# Side-chain requirements of a minibinder against a ferritin/DPS domain

The target, a ferritin/DPS domain-containing protein, presents a chemically mixed site. A loop bearing aromatic side chains lies beside helices that expose both nonpolar and charged groups. A binder must cover the greasy surface without leaving polar groups buried and unpaired.

Target sequence: MSKELEKKLNLYLANQLVDYVKKHNLHWNLKGSHFFTLHAKLEELYEEAGDILDEVAERILALGGNPVSNMKEALSIATIKELENGPKSTDQTIKALISDTDYWIKDSKEIAELADKEGDSVTNDMFNGYTKAYQKLAWMLKAYVS

Starting sequence of the 81-residue minibinder: GNDEKIYLLAILDKSGKIEMAFELPPGEYSEEAAEERKARFMEYSDEFDFKVLGPFTSEELAEIEENPYEQARIIQEIINQ

The two are predicted to dock like this:
Amino acid sequence: MSKELEKKLNLYLANQLVDYVKKHNLHWNLKGSHFFTLHAKLEELYEEAGDILDEVAERILALGGNPVSNMKEALSIATIKELENGPKSTDQTIKALISDTDYWIKDSKEIAELADKEGDSVTNDMFNGYTKAYQKLAWMLKAYVS
Amino acid sequence: GNDEKIYLLAILDKSGKIEMAFELPPGEYSEEAAEERKARFMEYSDEFDFKVLGPFTSEELAEIEENPYEQARIIQEIINQ
């Protein structure tokens, strides 16, 4: 595994650790109407973030790397922005999810491409899967705002 | 008036499980207008099914909104009836 791939995987992992908490923040603080499944959807999304962060950390280990595994280091690396405590409207929640999902699509594609260039078909397959899942989510979120 | 005829657009996976359900925009609603809005999303139908739910009154929706943790289950039950 190249240093470049390890760095990108650790950035992705750090962002998923932050995102796990961020989706809990949205889930706990949602105050809104007009979207009758959003609480349940947010729970699905933070459970998925939990699954993805574990898969990425274990992939880094399998490749002989060192995954970030504490919040101090994760926050120092991460580019996903935390939210303030307090109420979130449905519109605020959907806007935050769309913005972050655009990031997830971009970064998942970049990691898949780098893994392919390095002959790492397993990491490539993982991140192509994440790309597909996030594209599906982005499409669903855009149905709300249309 | 028309405030008591509220429709939801439900987005389902191909197994029939609810993915999203949201209230269609405020204004004068009819079943025809709700079906027209649904049609705009049919180009994405490879991954999803769509249903228009309703009509609902504001009171009926308010009862569903009071319990955020039950909303998806209640909507799923409506879909399955």

All structures and binding outcomes here come from computational prediction, and none is measured. Each variant is built on, and compared with, the best design so far, called the template.

In the starting model, the binder's second strand runs along the target loop, with backbone hydrogen bonds from binder Ala21 to target Phe36 and from binder Glu23 to target His34. Binder Leu8, Leu61, Ile64 and Ile75 gather around target Phe36. Binder Tyr44, Phe48 and Phe50 meet target Trp139 on a nearby helix.

## L8K

Modeling suggests that, upon L8K, the binder loses much of its affinity for the target. Leu8, on the binder's first strand, rests against target Phe36, whereas the lysine variant has no reliable docked structure. A charged amine is probably costly to bury in the nonpolar cluster around that ring.

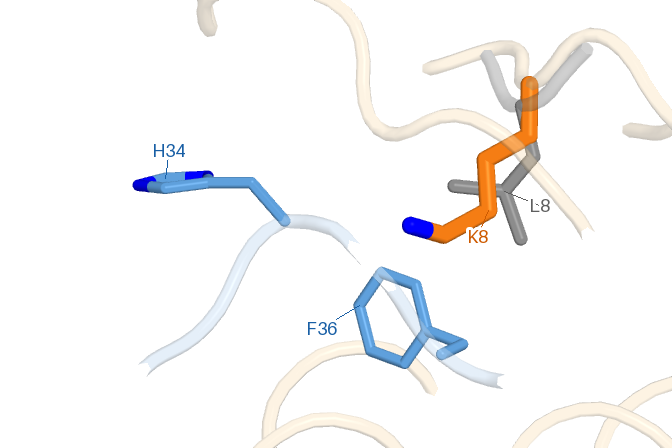
L8K overlaid on the template's pose near target His34 and Phe36, with the old side chain gray, the new one orange and target residues blue. Here and below, any dashes link polar atoms that lie close in one sampled model; a bond that most other predictions lack is treated as absent in the text.

## M20Q/E23I/E65L/A72L

The prediction for M20Q/E23I/E65L/A72L is strongly unfavorable, and the model cannot place the binder with confidence. In the template, binder Met20 contacts target Phe35 and Met140, and binder Glu23 hydrogen-bonds to target His34. On the binder's helices, Glu65 touches target Ser33 and Phe36, and Ala72 touches target Thr37.

Glutamine brings an amide to a nonpolar patch, isoleucine cannot form a side-chain hydrogen bond, and the leucines alter polarity or bulk beside the target loop. Any of these could contribute.

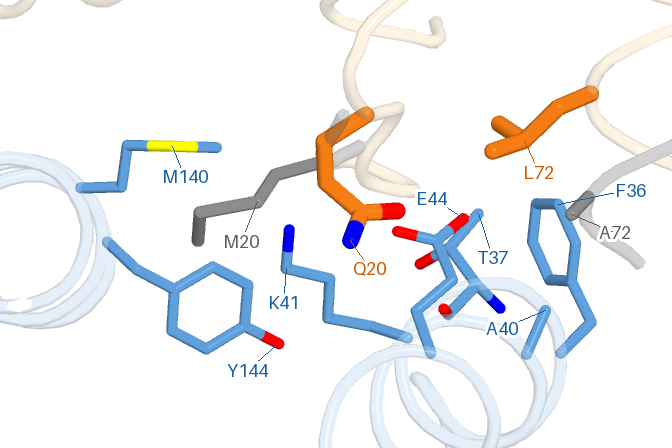
M20Q and A72L with target Phe36, Thr37, Lys41, Met140 and Tyr144.

## F22Y/E23N/R37Y/I64R

Predicted binding deteriorates sharply after F22Y/E23N/R37Y/I64R, leaving no dependable complex. Tyrosine adds a hydroxyl to binder Phe22, which lies among target Phe35, Ala143 and Tyr144. Asparagine shortens and neutralizes the binder side chain that reaches target His34. The variant also removes binder Arg37, a donor to the backbone of target Ser146, and puts a charge where binder Ile64 meets target Phe36. That charge recalls L8K, although its effect is not isolated.

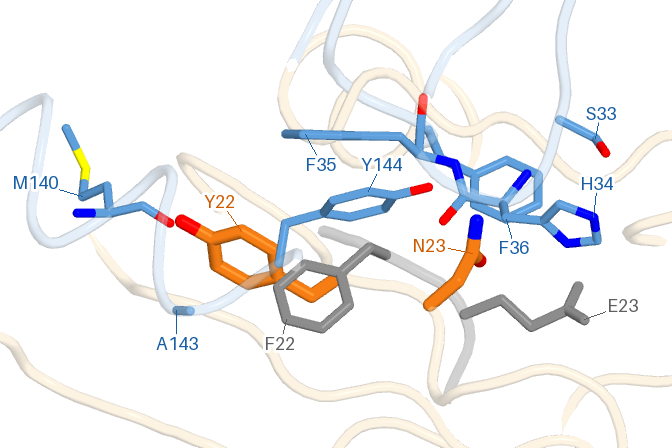
F22Y and E23N overlaid on the template's pose, with target His34, Phe35, Ala143 and Tyr144.

## Y44E/S45T/E65R/A72V

With Y44E/S45T/E65R/A72V, the binder is predicted to gain affinity. At the end of the binder's first helix, Glu44 keeps the contact that tyrosine makes with target Trp139 and adds a hydrogen bond, plausibly accepting it from the indole NH. Binder Thr45 also reaches that ring, whereas serine has no steady partner.

Binder Arg65 stays against target Phe36 and forms a hydrogen bond to the backbone of target Ser33, a role suited to its long, donor-rich side chain. Binder Val72 retains the contact with target Thr37. Elsewhere, binder Arg37 gains a bond to the backbone of target Ala143, while binder Lys17 loses its salt bridge to target Glu44 and binder Ile75 leaves target Phe36.

The new interactions appear to outweigh the losses, but no single mutation can be credited. This variant becomes the template.

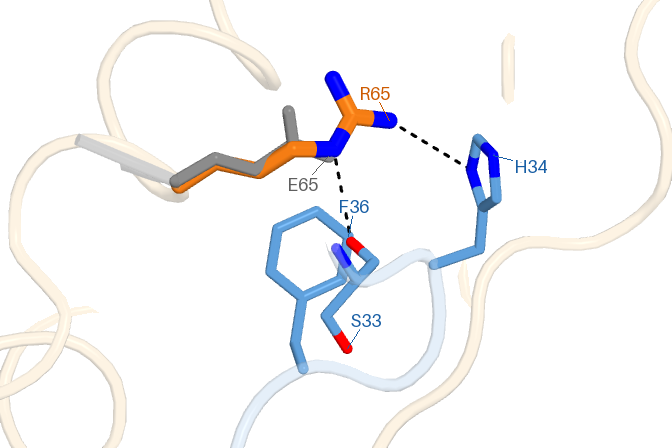
E65R with target Ser33, His34 and Phe36.

## M20L/E47D/I78L

M20L/E47D/I78L is favorable in the prediction. Binder Leu20 keeps methionine's contacts with target Phe35 and Met140 and adds target Leu38 and Lys41, so its branched shape may fill this recess more fully. Binder Asp47 settles against target Lys136, which glutamate only grazes. Binder position 78 has no persistent target contact with either side chain.

Binder Ile75 now touches target Thr37. Hydrogen bonds lapse between binder Ala21 and target Thr37, between the binder Glu23 side chain and target His34, and between binder Arg37 and target Ser146. Better packing is a plausible source of the gain, though the individual contributions are unresolved. All three mutations are carried forward.

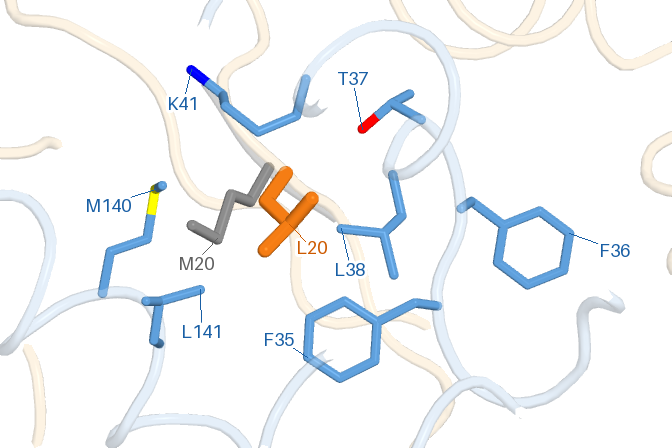
M20L with target Phe35, Leu38, Lys41 and Met140.

## L8A/E19Y/R37W

Computed binding falls steeply after L8A/E19Y/R37W. Binder Ala8 still touches target Phe36, but offers less nonpolar surface than leucine. Binder Tyr19 lies against target Lys136 and Met140 and gives up the salt bridge from Glu19 to target Lys41. Binder Trp37 only brushes target Tyr144, without arginine's bond to the backbone of target Ala143.

Binder Leu20, Asp47 and Phe50 also lose contact with target Leu38, Lys136 and Trp139, respectively. Hydrogen bonds gained along the target loop evidently do not compensate.

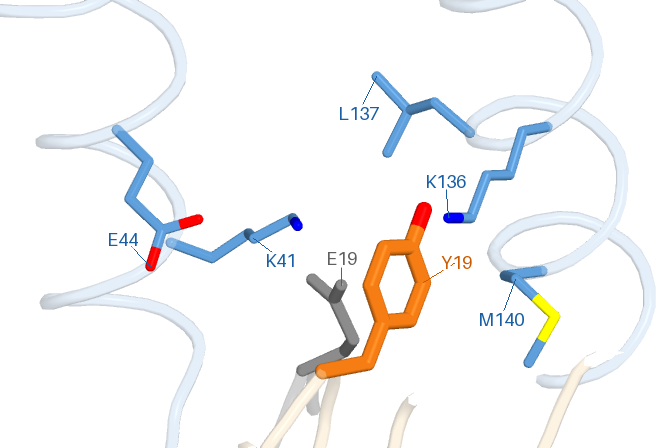
E19Y with target Lys41, Glu44, Lys136 and Met140.

## E19L/A21V/R37L/Y69F

Modeling indicates a large loss of affinity upon E19L/A21V/R37L/Y69F. Binder Leu19 touches target Met140 and avoids the like-charge approach to target Glu44, but cannot pair with target Lys41. Binder Val21 preserves the backbone bond to target Phe36 and adds contacts there and at target Thr37. Binder Leu37 and Phe69 make no lasting contact, whereas their predecessors engage target Ala143 and His39, respectively.

Both this variant and the preceding one remove binder Glu19 and Arg37. Their polar interactions may therefore matter, though neither is tested alone.

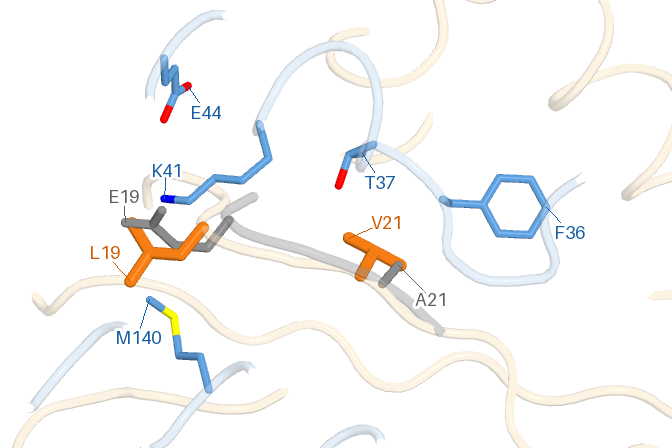
A21V and E19L with target Phe36, Thr37, Lys41, Glu44 and Met140.

## A21F

A21F is computed to be highly unfavorable. The new ring touches target Phe36 and Thr37, but the backbone hydrogen bond from binder position 21 to target Phe36 disappears. Binder Leu8 also loses target Phe36, and binder Leu20 and Phe22 both lose target Phe35. The bulky side chain probably wedges the strand away from the loop, sacrificing more packing than it supplies.

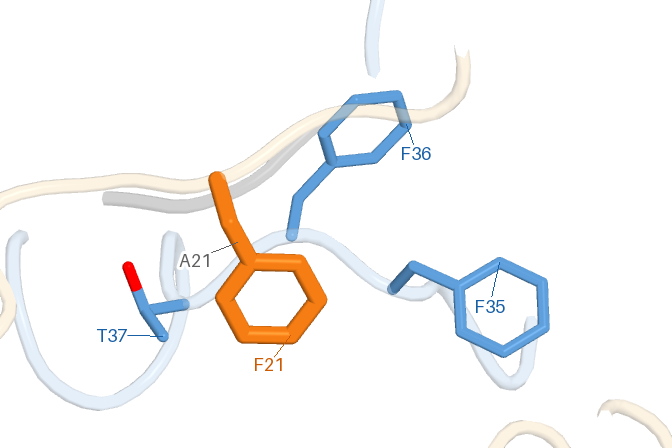
A21F with target Phe35, Phe36 and Thr37.

## L20F

Predicted binding weakens after L20F. Binder Phe20 retains target Phe35, Lys41 and Met140, but exchanges target Leu38 for Leu141. Binder Ile75 loses target Thr37, while binder Ala21 and Glu23 regain hydrogen bonds to the loop. These mixed changes do not clearly explain the decline. A rigid, flat ring may simply fit the recess less well than leucine.

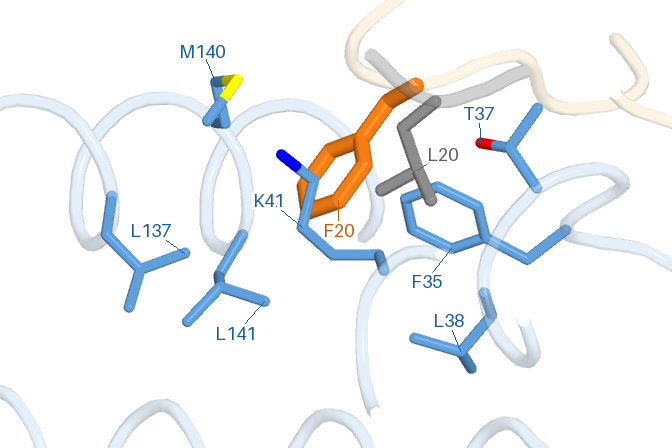
L20F with target Phe35, Leu38, Lys41, Met140 and Leu141.

## I18V/E19N/F22N/I64L

The model suggests that I18V/E19N/F22N/I64L costs the binder much of its affinity, and it yields no trustworthy pose. Binder Ile18 only skims target Thr37, and I64L keeps a nonpolar residue at the position facing target Phe36. The asparagines are more drastic, removing the charge that pairs with target Lys41 and the ring that meets target Phe35 and Tyr144. They are the likelier causes, but the effects cannot be separated.

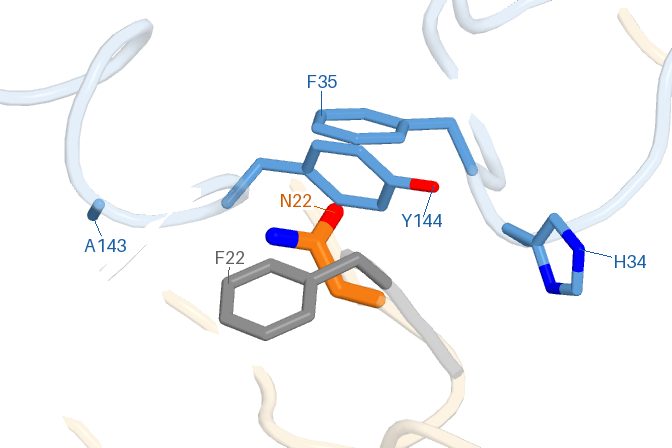
F22N overlaid on the template's pose, with target His34, Phe35, Ala143 and Tyr144.

## L20Q/E23D/R37Y

For L20Q/E23D/R37Y, the predicted effect is severely unfavorable, with no well-defined binding mode. Glutamine introduces polarity where binder Leu20 meets target Phe35, Leu38 and Met140. Aspartate keeps the charge of binder Glu23 but has less reach toward target His34, and tyrosine replaces the arginine bonded to the backbone of target Ala143. Both variants with binder Gln20 fare badly, consistent with a nonpolar preference, although both also alter position 23.

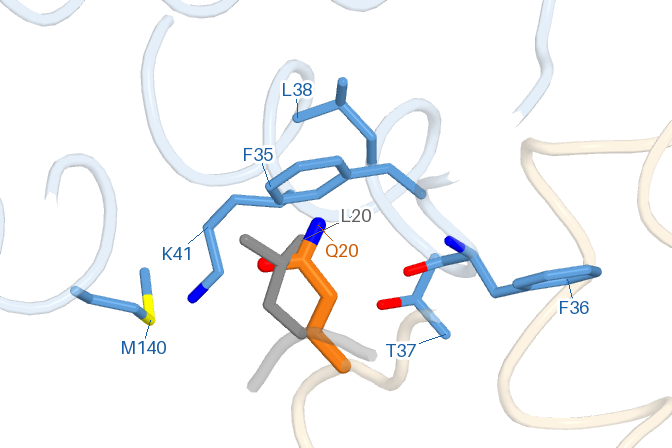
L20Q overlaid on the template's pose, with target Phe35, Leu38, Lys41 and Met140.

## Q71N

Binding is predicted to decline after Q71N. Gln71, on the binder's third helix, hydrogen-bonds to the backbone of target Thr37. The shorter asparagine instead bonds to the backbone of target Phe36 and lies against that residue, while binder Ile75 loses target Thr37. Glutamine's length may suit the spacing better. Hydrogen bonds also appear elsewhere, however, so the contacts explain the result only in part.

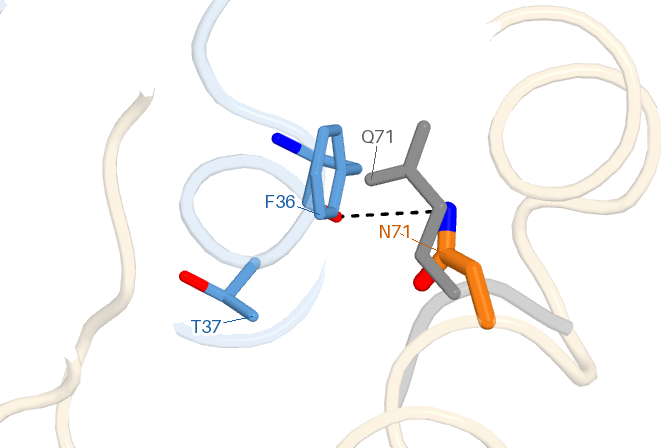
Q71N with target Phe36 and Thr37.

## F22I

Modeling suggests that, upon F22I, the binder gains affinity for the target. Binder Ile22 keeps the template's contacts with target Phe35 and Tyr144 and also touches target Ala143. Binder Glu19 gains a backbone hydrogen bond to target Thr37, and binder Glu23 and Arg37 recover their bonds to target His34 and Ser146. The contact between binder Ile75 and target Thr37 is lost.

Isoleucine is compact and favors strand conformations, which may let the strand seat more closely. The recovered bonds also occur with Q71N, so they are unlikely to be the whole explanation. F22I joins the template.

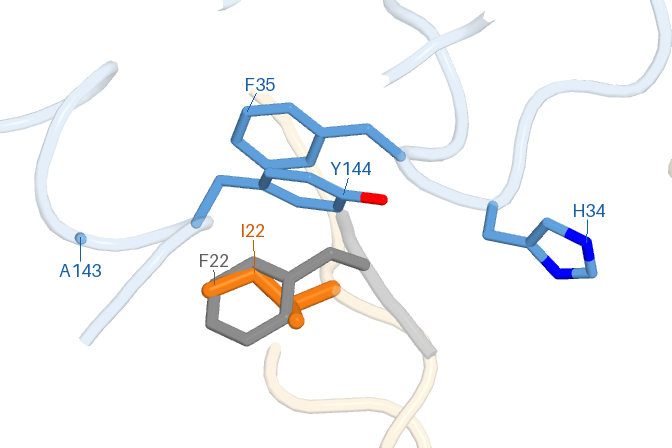
F22I with target His34, Phe35, Ala143 and Tyr144.

## E23P

E23P is unfavorable in the model. Binder Glu23 engages target His34 through both backbone and side chain, whereas proline has neither a backbone NH nor a carboxylate. Binder Pro23 contacts target Phe36 and Tyr144 but loses His34. The backbone bond between binder Ala21 and target Phe36 also breaks, suggesting that the disturbance spreads along the strand.

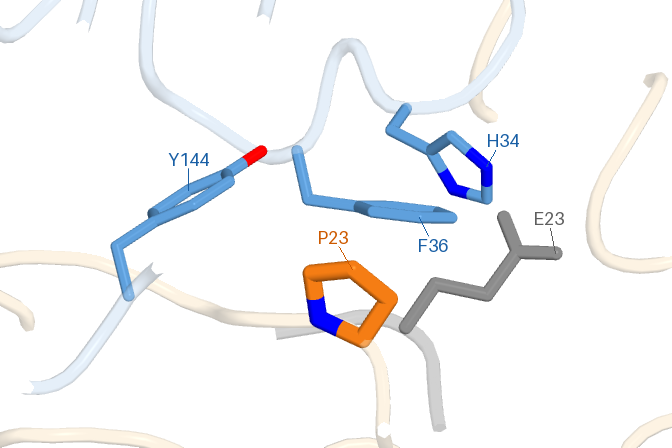
E23P with target His34, Phe36 and Tyr144.

## E23S/R37H/F48K

Computed binding deteriorates greatly after E23S/R37H/F48K, and no credible complex emerges. Serine and histidine are shorter than the residues they replace and may fall short of target His34 and Ser146, respectively. Lysine replaces binder Phe48, a loop residue whose ring spans target Lys136, Trp139 and Met140. This would remove aromatic packing and bring like charges together, but the share of each mutation is unknown.

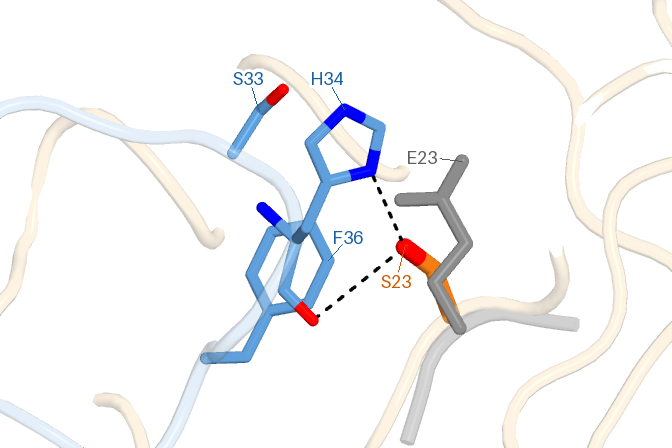
E23S overlaid on the template's pose, with target Ser33, His34 and Phe36.

## E23Q

Upon E23Q, the modeled affinity drops markedly. Binder Gln23 keeps the backbone bond to target His34 but loses the side-chain hydrogen bond and the packing with target His34 and Phe36. Binder Ile75 also leaves target Phe36.

Because the two side chains are similar in size, the carboxylate appears to matter. The contacts do not fully account for so large a loss, since an earlier template lacks the same side-chain bond and the more disruptive proline costs less.

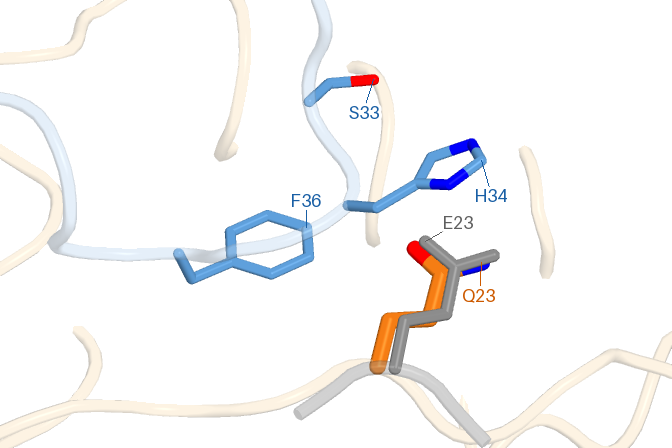
E23Q with target Ser33, His34 and Phe36.

## The final design and the requirements of the site

The best design overall is the F22I variant, which carries M20L/F22I/Y44E/S45T/E47D/E65R/A72V/I78L relative to the start. It is predicted to bind far better than the starting design, with a confidently modeled interface.

Final sequence: GNDEKIYLLAILDKSGKIELAIELPPGEYSEEAAEERKARFMEETDDFDFKVLGPFTSEELAEIRENPYEQVRIIQELINQ

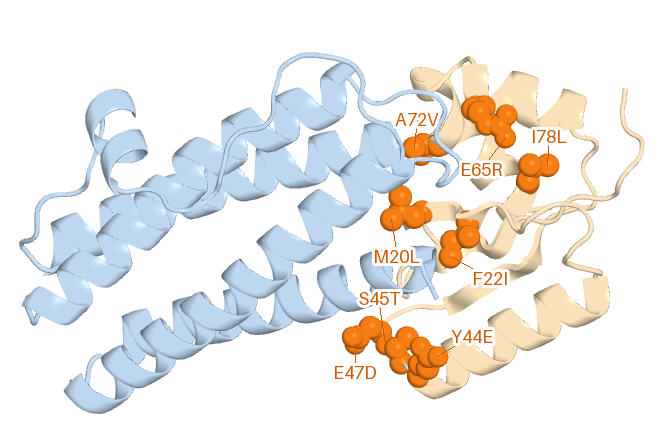
The final complex, with the target pale blue, the binder pale orange and side chains that differ from the start shown as orange spheres.

The predictions favor a binder strand, positions 19 to 23, paired through its backbone with target His34 and Phe36. Single mutations support leucine over phenylalanine at position 20, alanine over phenylalanine at 21, isoleucine over phenylalanine at 22, and glutamate over glutamine or proline at 23. They also favor Leu8 against target Phe36 and Gln71 reaching the backbone of target Thr37.

Evidence for the remaining positions comes from combined mutations or retained contacts. The preferred models surround target Phe36 with binder Leu61, Ile64, Ile75 and Arg65, and cover target Trp139 with binder Phe41, Phe48 and Phe50, joined by Thr45 and a hydrogen-bonding Glu44. They keep binder Glu19 opposite target Lys41 and binder Arg37 near the target's C-terminal backbone.

The predictions disfavor charge in the nonpolar core around target Phe36, aromatic bulk at binder positions 20 to 22, and loss of the glutamate facing target His34. Added contact is of little predicted value when it displaces the strand from the target loop.